The patch of target that the binder covers mixes greasy, aromatic and charged side chains, and it runs across loops and helices on one face of NrdI, the ribonucleotide reductase assembly flavoprotein from Erysipelothrix sp. The binder is a minibinder of 69 residues that meets this patch with two helices. Every structure and every binding outcome described here is a computer estimate made from predicted interfaces; none has been measured in a laboratory.

Target sequence: MKVIYDSLSGKAKAFASNLGYEIVDIKEVKDQIVVGPLFLVTRNSGYGEIPQTTLAFMRKNYRSVIGIAVSSNRNWGRYYGAAGDSLERIYKIPCVLKFDGAGQDEDVKVVKEFLDKHK
Starting binder sequence: GKNREKFLEKLFDIFQEGLEKIKNEEGLEIAVRLYSKFIKLIEKNEDDEDKAEAILKIFKKFVKQLISQ

The two are predicted to dock like this:
Amino acid sequence: MKVIYDSLSGKAKAFASNLGYEIVDIKEVKDQIVVGPLFLVTRNSGYGEIPQTTLAFMRKNYRSVIGIAVSSNRNWGRYYGAAGDSLERIYKIPCVLKFDGAGQDEDVKVVKEFLDKHK
Amino acid sequence: GKNREKFLEKLFDIFQEGLEKIKNEEGLEIAVRLYSKFIKLIEKNEDDEDKAEAILKIFKKFVKQLISQ
């Protein structure tokens, strides 16, 4: 199990670092096929857009990705974490959690339980 | 302008319909990329209501075409 993170301000990286698995910066692997199983921690971009780095990575690696968590901001209202819904619809991979900023301990626990169950 | 949020919310509604109804992965990826491009078009034209409405109509036409595939 590896956790691939797509982070701009460090928030998605911080969340990923608390999951207890090896973490990999998406920018280092977006053009490669990574041996799975993989978990993606990505971010909401703009008005619920998927980051271009996440799209590039997922086009090559979606078959090995078992779940997605999305860093966003609750102040975005209806756009909150919408990138996760889009990824789930494109690739049929569950968006396990949308979290605010770097997430809370309860958020980390939810994703850790998911990963432990699928490991 | 003051109308930017109105037009972006309409664009999002059309995009969400596309995500629900488009059946193939390639069509969904196209819709995602078009959504990002059309956000920029709305932002550039937020002060021209007629042009912003035309942009929404064009996006809706593309989404309908992707749904029909």

On the target, the loops contribute Tyr47, Gly48, Glu49, Ile50, Arg78 and Tyr79. The helices contribute Leu55, Arg59, Tyr62, Ala82, Ser86, Arg89, Ile90 and Tyr91. In the starting model, binder helix 1 sets Leu8 on target Tyr47, Phe12 on Arg78, Tyr79 and Ala82, and Leu19 on Ser86, while Asp13 forms a salt bridge with Arg78. Binder helix 2 sets Leu28 on target Arg89 and Ile90, Val32 on Ile50, and Ile39 on Tyr47 and Glu49. Its Glu29 pairs with target Arg59, and its Ser36 hydrogen-bonds to Glu49. Each step below changes the best design so far, called the current lead, and a guess before each answer is worthwhile.

Q: The first step makes two swaps in the starting design, Glu20Met + Val32Gly, one on each binder helix. What happens?

A: Predicted binding is sharply reduced, so the starting design remains the current lead. Binder Val32 had packed on target Ile50, and Gly32 has no lasting contact. At position 20, the backbone hydrogen bond to target Arg89 gives way to a faint touch from Met20. Glycine has no side chain to fill a greasy spot, which probably contributes, though the two swaps are not separated.

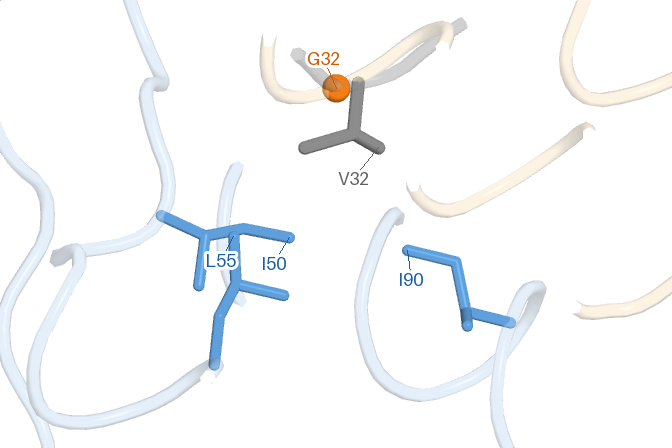
Val32Gly in close-up, with the old binder side chain in gray, the new one in orange and target residues Ile50, Leu55 and Ile90 in blue. These views use one predicted model apiece and draw its polar contacts as dashes; only those that persist from model to model count as bonds in the text.

Q: Next comes Lys6Met + Leu8Ile, both on binder helix 1. Does the prediction move?

A: Predicted binding is improved, and both swaps are carried forward in a new current lead. Leu8 packed on target Tyr47 alone; Ile8 reaches both Tyr47 and Tyr79. Position 6 has no steady target contact before or after. Binder Val32, itself unchanged, now also packs on target Leu55. The extra nonpolar contact may help, but the share owed to each swap is unknown.

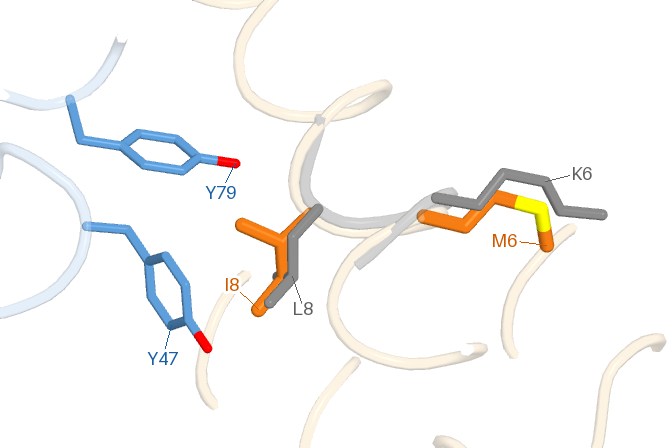
Leu8Ile and Lys6Met in close-up, with target residues Tyr47 and Tyr79.

Q: This step pairs Phe12Ile on helix 1 with Ser36Tyr on helix 2. How does the lead respond?

A: It does not change, because predicted binding for the variant is sharply reduced. In the lead, Phe12 covers target Arg78, Tyr79 and Ala82, and Ser36 hydrogen-bonds to Glu49. The variant's modelled placement is too uncertain to read new contacts from. Isoleucine lacks phenylalanine's aromatic ring and tyrosine is much bulkier than serine; either change could plausibly hurt.

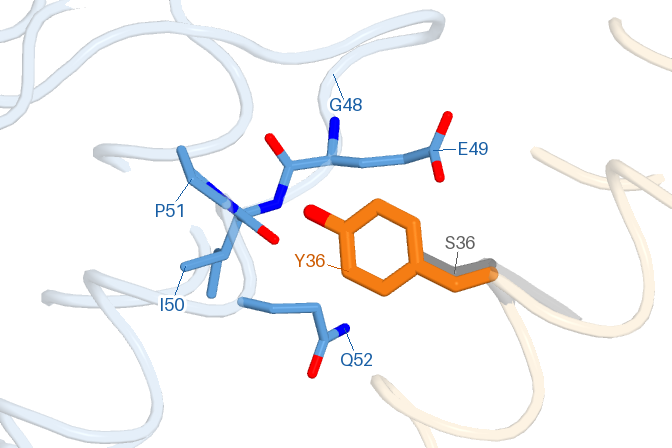
Ser36Tyr, with the variant laid onto the earlier design's pose, near target residues Gly48, Glu49, Ile50, Pro51 and Gln52.

Q: Four swaps arrive together: Glu9Leu + Glu20Gln + Leu28Val + Val32Phe. Where does predicted binding go?

A: It is reduced by a wide margin, and the lead stays. Several contacts survive: Leu9 keeps the backbone hydrogen bond to target Tyr79 and adds packing on Arg78 and Tyr79, and Val28 still packs on Arg89 and Ile90. Phe32 gives up Leu55 but touches Glu49, Ile50 and Ile90. Gln20 loses the light touch on Arg89. Elsewhere, binder Glu25 leaves target Tyr91 for Lys92, Glu29 loses its hydrogen bond to Tyr91, and Tyr35 comes off Glu49. These losses may matter, yet the contacts do not fully account for so large a drop.

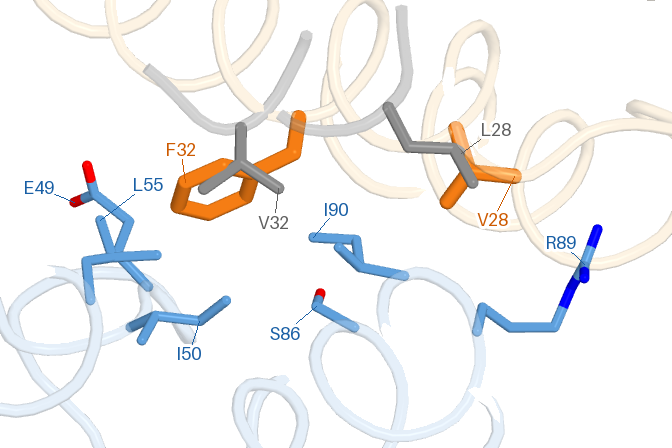
Val32Phe and Leu28Val in close-up, with target residues Glu49, Ile50, Leu55, Ser86, Arg89 and Ile90.

Q: What if the swaps are Glu9Tyr + Phe15His + Ile22Glu + Ile39Phe, spread over both helices and the loop between them?

A: Predicted binding is heavily reduced, and nothing is carried forward. The lead has backbone hydrogen bonds from binder Glu9 to target Tyr79 and from Ile22 to Arg89, light contact from Phe15 to Ser86, and Ile39 packed on Tyr47 and Glu49. The model does not settle on a dependable arrangement for the variant, so the fate of these contacts is unclear, as is which swap does the damage.

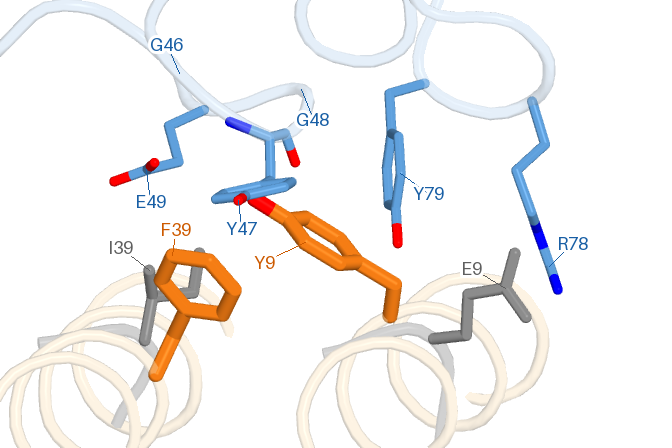
Glu9Tyr and Ile39Phe, with the variant laid onto the earlier design's pose, near target residues Gly46, Tyr47, Gly48, Glu49, Arg78 and Tyr79.

Q: Now one of those swaps is tried alone: Phe15His, on helix 1. Same result?

A: No, predicted binding is essentially unchanged, and the lead keeps Phe15. Both the old and new side chains only graze target Ser86. The model also drops the backbone hydrogen bond from binder Glu9 to Tyr79 and the packing of Leu19 on Arg89, with no visible cost. A side chain with so little contact probably has little to lose.

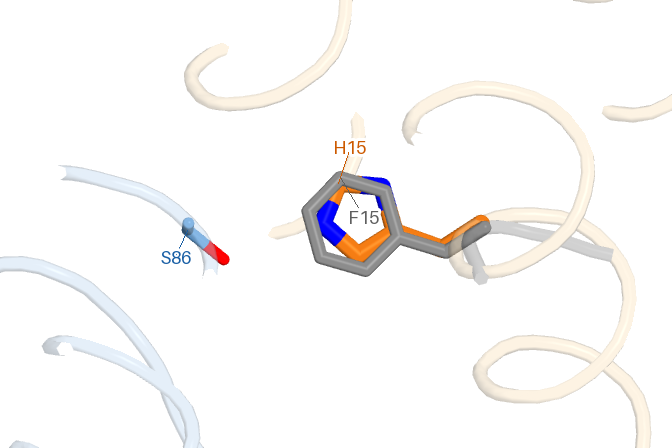
Phe15His in close-up, with target residue Ser86.

Q: Two aromatic residues come in with Ile22Tyr + Leu28Phe, in the loop and on helix 2. Do they help?

A: Predicted binding is far lower, and the lead stands. Phe28 gains packing on target Ile50, Ser86 and Tyr91 and keeps Ile90, but leaves Arg89. Tyr22 loses the backbone hydrogen bond to Arg89 and just grazes Ile90, and binder Leu19 loses its own backbone bond to Arg89. New hydrogen bonds appear from Gln16 to Arg89 and from Glu25 to Tyr62, and Glu29 packs on Leu55. The added bulk may disturb the fit around Arg89, since more contacts do not bring a better prediction.

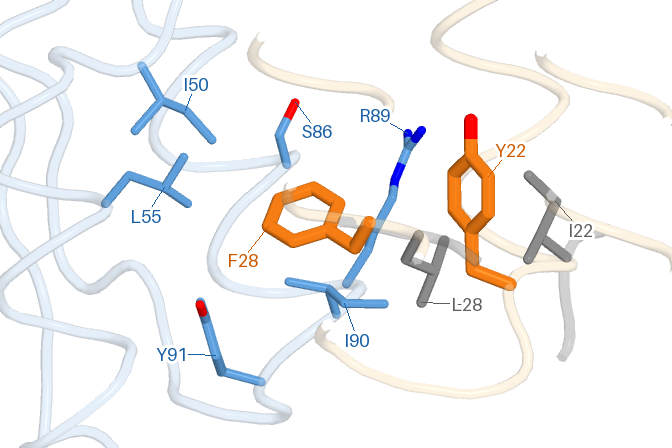
Leu28Phe and Ile22Tyr in close-up, with target residues Ile50, Leu55, Ser86, Arg89, Ile90 and Tyr91.

Q: This step sets Phe12Tyr + Leu19Phe + Glu20Thr on helix 1 and Ser36Thr on helix 2. All are fairly modest changes, so what follows?

A: A large reduction in predicted binding, with the lead kept as it is. Tyr12 still packs on target Arg78 and Tyr79 but loses Ala82. Phe19 holds its contacts and adds Ile90, and Thr20 gains a backbone hydrogen bond to Arg89. Thr36, however, trades a hydrogen bond to Glu49 for faint touches on Glu49 and Gln52. Binder Ile8 and Glu9 also lose contacts with Tyr79. The loss of polar pairing at Glu49 is one possible reason among several.

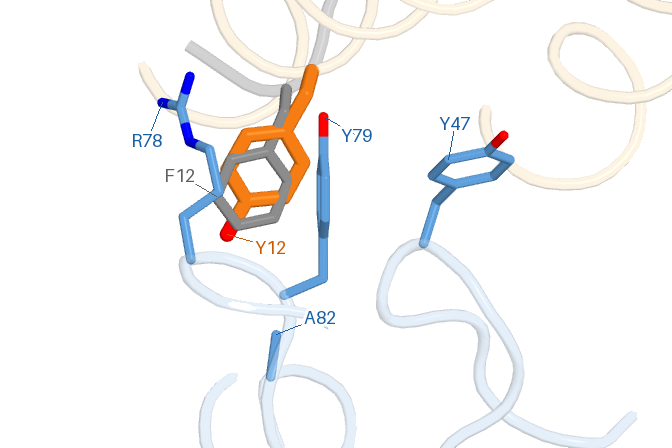
Phe12Tyr in close-up, with target residues Tyr47, Arg78, Tyr79 and Ala82.

Q: Leu19Asn + Tyr35Trp touches one position on each helix. What does the model say?

A: Predicted binding is again sharply reduced, and neither swap is kept. Asn19 retains the backbone hydrogen bond to target Arg89 but loses the packing on Ser86 and Arg89. Trp35 keeps a hydrogen bond to the backbone of Tyr47 and packs on Tyr47 instead of Glu49. Elsewhere, binder Gln16 gains a bond to Arg78, while Glu9 loses its bond to Tyr79 and Phe12 comes off Ala82. Asparagine is polar where leucine was greasy, a likely part of the loss.

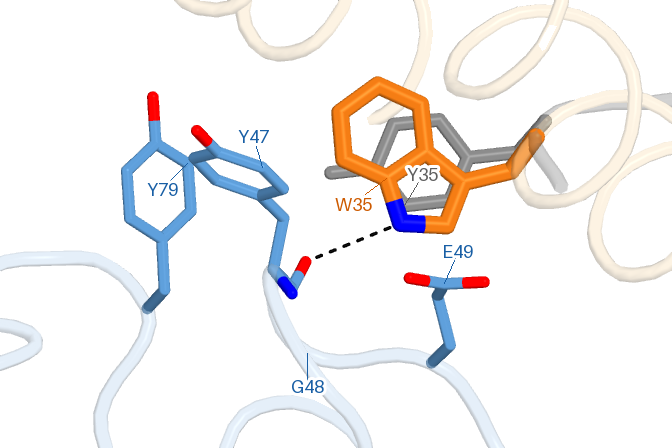
Tyr35Trp in close-up, with target residues Tyr47, Gly48, Glu49 and Tyr79.

Q: Two acidic residues are replaced in Glu9Gln + Glu29Trp. How does predicted binding fare?

A: It is plainly reduced, though less drastically than in the previous step, and the lead is unchanged. Gln9 keeps the backbone hydrogen bond to target Tyr79 and packs on Arg78. Trp29 packs on Leu55 and Arg59, but the salt bridge to Arg59 and the hydrogen bond to Tyr91 are gone. Binder Glu25 and Val32 lose packing too. Removing a negative charge that faces arginine is a reasonable suspect.

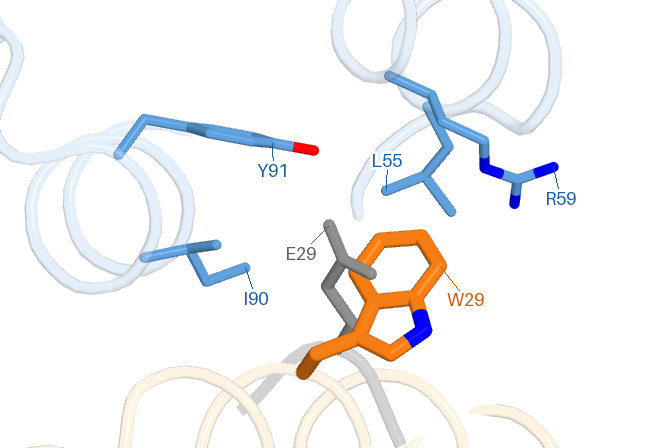
Glu29Trp in close-up, with target residues Leu55, Arg59, Ile90 and Tyr91.

Q: A single swap returns to helix 1: Leu19His. What does it do by itself?

A: Predicted binding is strongly reduced, so Leu19 stays in the lead. That leucine packs on target Ser86 and Arg89, and its backbone hydrogen-bonds to Arg89. The histidine variant has no reliably modelled position, so its contacts cannot be described. With no other swap present, the result points to position 19 itself, where a more polar side chain seems poorly suited.

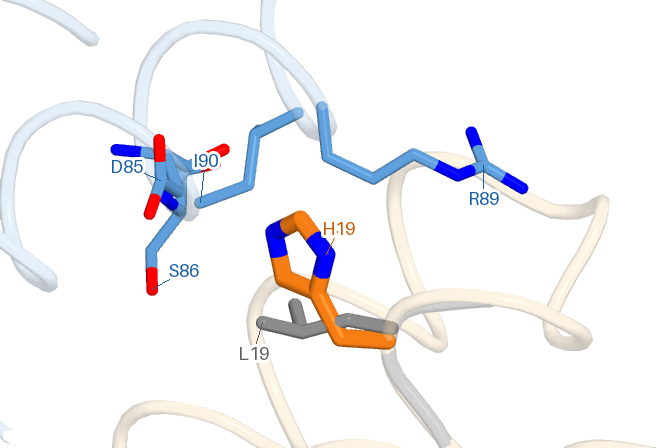
Leu19His, with the variant laid onto the earlier design's pose, near target residues Asp85, Ser86, Arg89 and Ile90.

Q: Another lone swap follows, Arg33Ile on helix 2. Gain or loss?

A: Predicted binding is improved, and Ile33 joins Met6 and Ile8 in the new current lead. Arg33 sat near target Arg59, positive beside positive. Ile33 instead packs on target Leu55, while neighboring Val32 gives up its own contact there. Removing a like-charge clash and adding greasy contact is the likely reason, and no other swap clouds the reading.

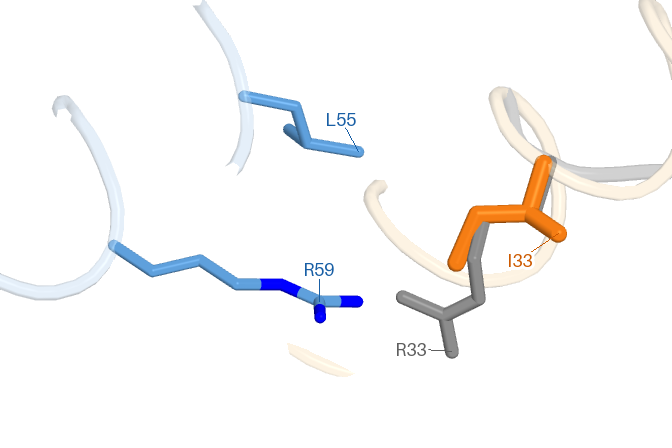
Arg33Ile in close-up, with target residues Leu55 and Arg59.

Q: From this lead, the step is Phe12Ile + Val32Leu + Ser36Asn + Ile39Lys. What is the effect?

A: Predicted binding is reduced by a large amount, and all four positions stay as they were. In the lead, Phe12 packs on target Arg78, Tyr79 and Ala82, Val32 on Ile50, and Ile39 on Tyr47 and Glu49, while Ser36 hydrogen-bonds to Glu49. The variant's pose is too doubtful to show what replaces them. The group puts a charged lysine where a greasy isoleucine packed, but its effect cannot be singled out.

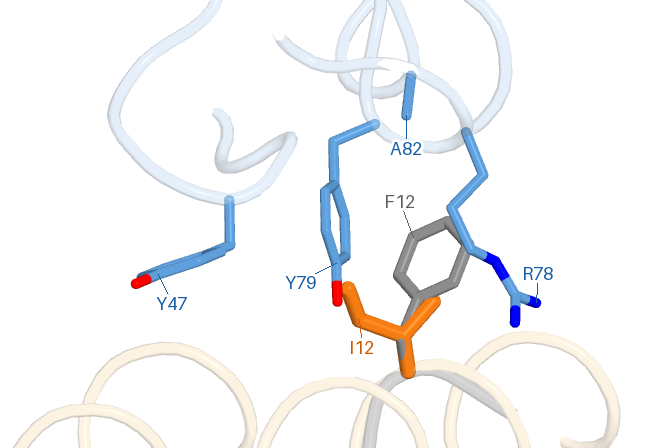
Phe12Ile, with the variant laid onto the earlier design's pose, near target residues Tyr47, Arg78, Tyr79 and Ala82.

Q: Next is Ile8Phe + Asp13Lys + Glu20Tyr + Ser36His. Which way does it go?

A: Sharply down in predicted binding, leaving the lead in place. Phe8 keeps target Tyr47 but loses Tyr79. Lys13 has no steady contact where Asp13 had a salt bridge with Arg78. Tyr20 packs on Arg89, and His36 packs on Glu49 and Ile50 and bonds to the backbone of Ile50, replacing serine's bond to Glu49. Binder Glu5 also loses Tyr47, and Glu25 loses Tyr62. Turning a negative charge positive near Arg78 probably hurts, in a share that cannot be fixed.

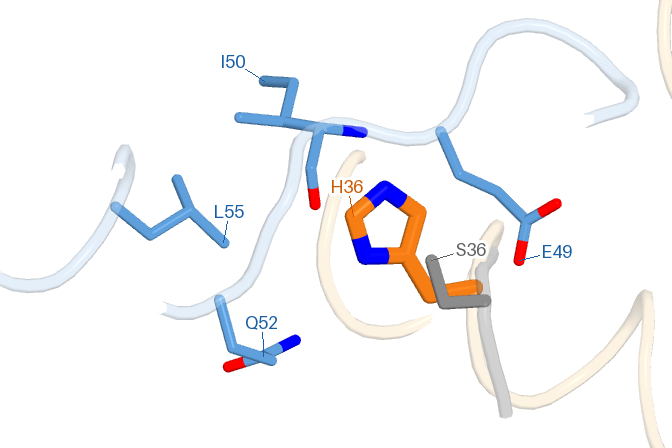
Ser36His in close-up, with target residues Glu49, Ile50, Gln52 and Leu55.

Q: Position 8 is now tested alone with Ile8Ala, a much smaller side chain. What changes?

A: Predicted binding is about unchanged, and the lead retains Ile8. Ala8 still packs on target Tyr47 but no longer on Tyr79. Binder Arg4 and Tyr35 pick up packing on Tyr47, while Leu28 lets go of Arg89. The new neighbors on Tyr47 may make up for the smaller side chain.

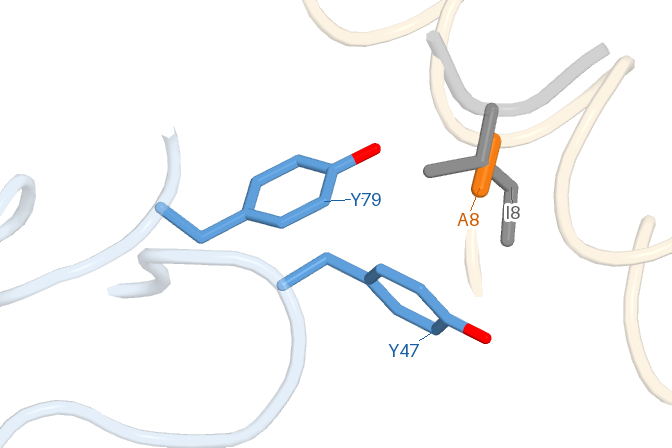
Ile8Ala in close-up, with target residues Tyr47 and Tyr79.

Q: What comes of Glu5Gly + Ile8Glu + Val32Phe + Ser36His?

A: A steep reduction in predicted binding, with no swap retained. The lead's Glu5 packs on and hydrogen-bonds to target Tyr47, Ile8 packs on Tyr47 and Tyr79, Val32 on Ile50, and Ser36 bonds to Glu49. The variant cannot be placed with any assurance, so there are no new contacts to compare. Glu8 brings charge to a spot lined by aromatic residues, which may be one of several problems.

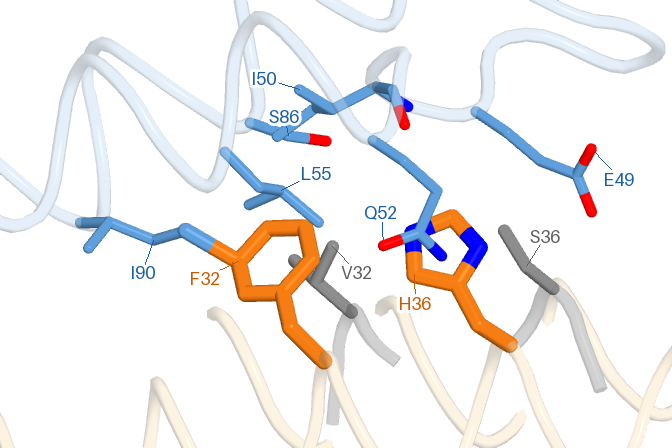
Val32Phe and Ser36His in close-up, with target residues Glu49, Ile50, Gln52, Leu55, Ser86 and Ile90.

Q: The step is Phe15Leu + Glu20Ser + Leu28Met + Glu29Lys. How does the prediction respond?

A: Predicted binding is clearly reduced, though not among the steepest falls, and the lead holds. Met28 keeps target Arg89 and Ile90, and Ser20 still only brushes Arg89. Leu15 loses the slight contact with Ser86. Lys29 packs on Ile90 and Tyr91 but gives up Arg59, including the salt bridge, and the hydrogen bond to Tyr91. Placing a positive charge where a negative one met arginine is the most natural suspect, but the four swaps come as a set.

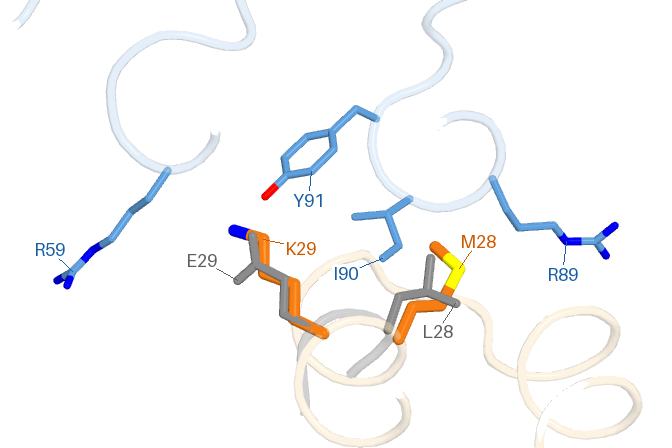
Glu29Lys and Leu28Met in close-up, with target residues Arg59, Arg89, Ile90 and Tyr91.

Q: And Glu9Lys + Phe15Leu + Leu28Asp + Val32Ala?

A: Predicted binding is greatly reduced, and the lead is kept. Before the swaps, Glu9 and Phe15 touch the target only lightly, Leu28 packs on target Arg89 and Ile90, and Val32 packs on Ile50. The model offers no firm position for the variant. Asp28 puts a charge where leucine met greasy Ile90, a plausible source of trouble, though not an isolated one.

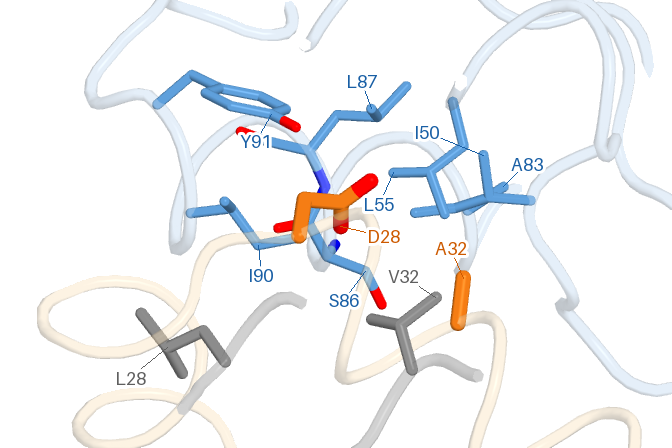
Val32Ala and Leu28Asp, with the variant laid onto the earlier design's pose, near target residues Ile50, Leu55, Ala83, Ser86, Leu87, Ile90 and Tyr91.

Q: The last step combines Gln16Lys + Glu25Ile + Val32Ala + Lys40Arg. Where does it leave the design?

A: Predicted binding is improved, and all four swaps enter the lead. Ile25 keeps the packing on target Tyr62 and Tyr91 but loses glutamate's hydrogen bond to Tyr62. Arg40 forms a salt bridge with Glu49, where Lys40 had no steady contact. Binder Phe15 now packs on Ser86 and Leu19 reaches Ile90. Against this, Ala32 makes only light contacts, Leu28 loses Arg89, and Lys16 sits near like-charged Arg78. The new charge pair at Glu49 may help outweigh these costs, but the swaps are not tested apart.

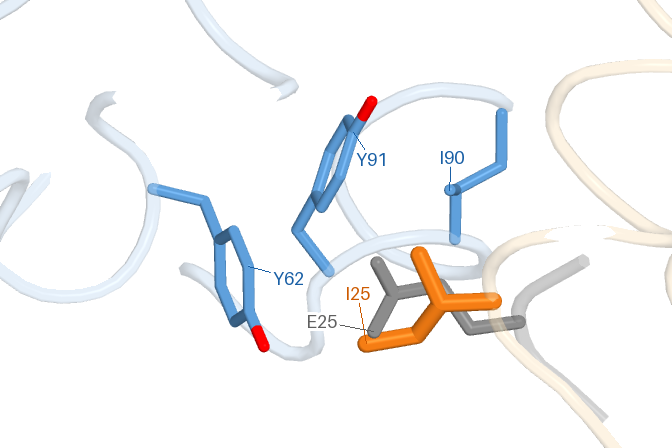
Glu25Ile in close-up, with target residues Tyr62, Ile90 and Tyr91.

This final lead is the best design overall, with predicted binding far better than the start. It carries Lys6Met, Leu8Ile, Gln16Lys, Glu25Ile, Val32Ala, Arg33Ile and Lys40Arg.

Final binder sequence: GKNREMFIEKLFDIFKEGLEKIKNIEGLEIAAILYSKFIRLIEKNEDDEDKAEAILKIFKKFVKQLISQ

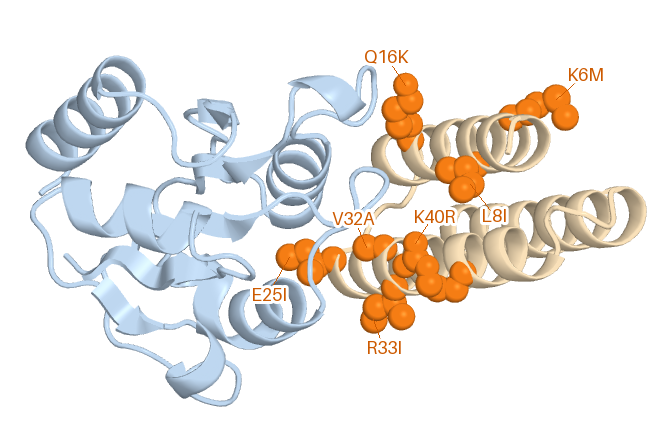
The whole final complex, with the target in pale blue, the binder in pale orange and the side chains that differ from the start as orange spheres.

What does this target want from a binder, as far as the predictions go? They favor a greasy core flanked by well-matched charges. Leucine at binder position 19, against target Ser86, Arg89 and Ile90, has the firmest support, because histidine alone costs a great deal. Isoleucine at 33, beside Leu55, is also backed by a lone swap, and arginine is best avoided there, so close to Arg59. Position 8 suits a modest nonpolar side chain near Tyr47 and Tyr79; isoleucine and alanine score alike, while phenylalanine and glutamate appear only in groups that lose.

Other lessons are softer, because the swaps came together. Phenylalanine at 12, leucine at 28, tyrosine at 35 and isoleucine at 39 are worth keeping, since every group that replaces one of them loses. The same holds for serine at 36, which bonds to Glu49. Acidic residues look well placed at 13, facing Arg78, and at 29, facing Arg59, so lysine is a poor bet at either. Arginine at 40 and isoleucine at 25 belong to a group that gains. Position 32 stays open: alanine appears in both a losing and a winning group, while glycine, leucine and phenylalanine appear only in losing ones. Position 15 is forgiving, as histidine alone changes nothing. Lysine at 16, near Arg78, remains a feature to question, even in the best design.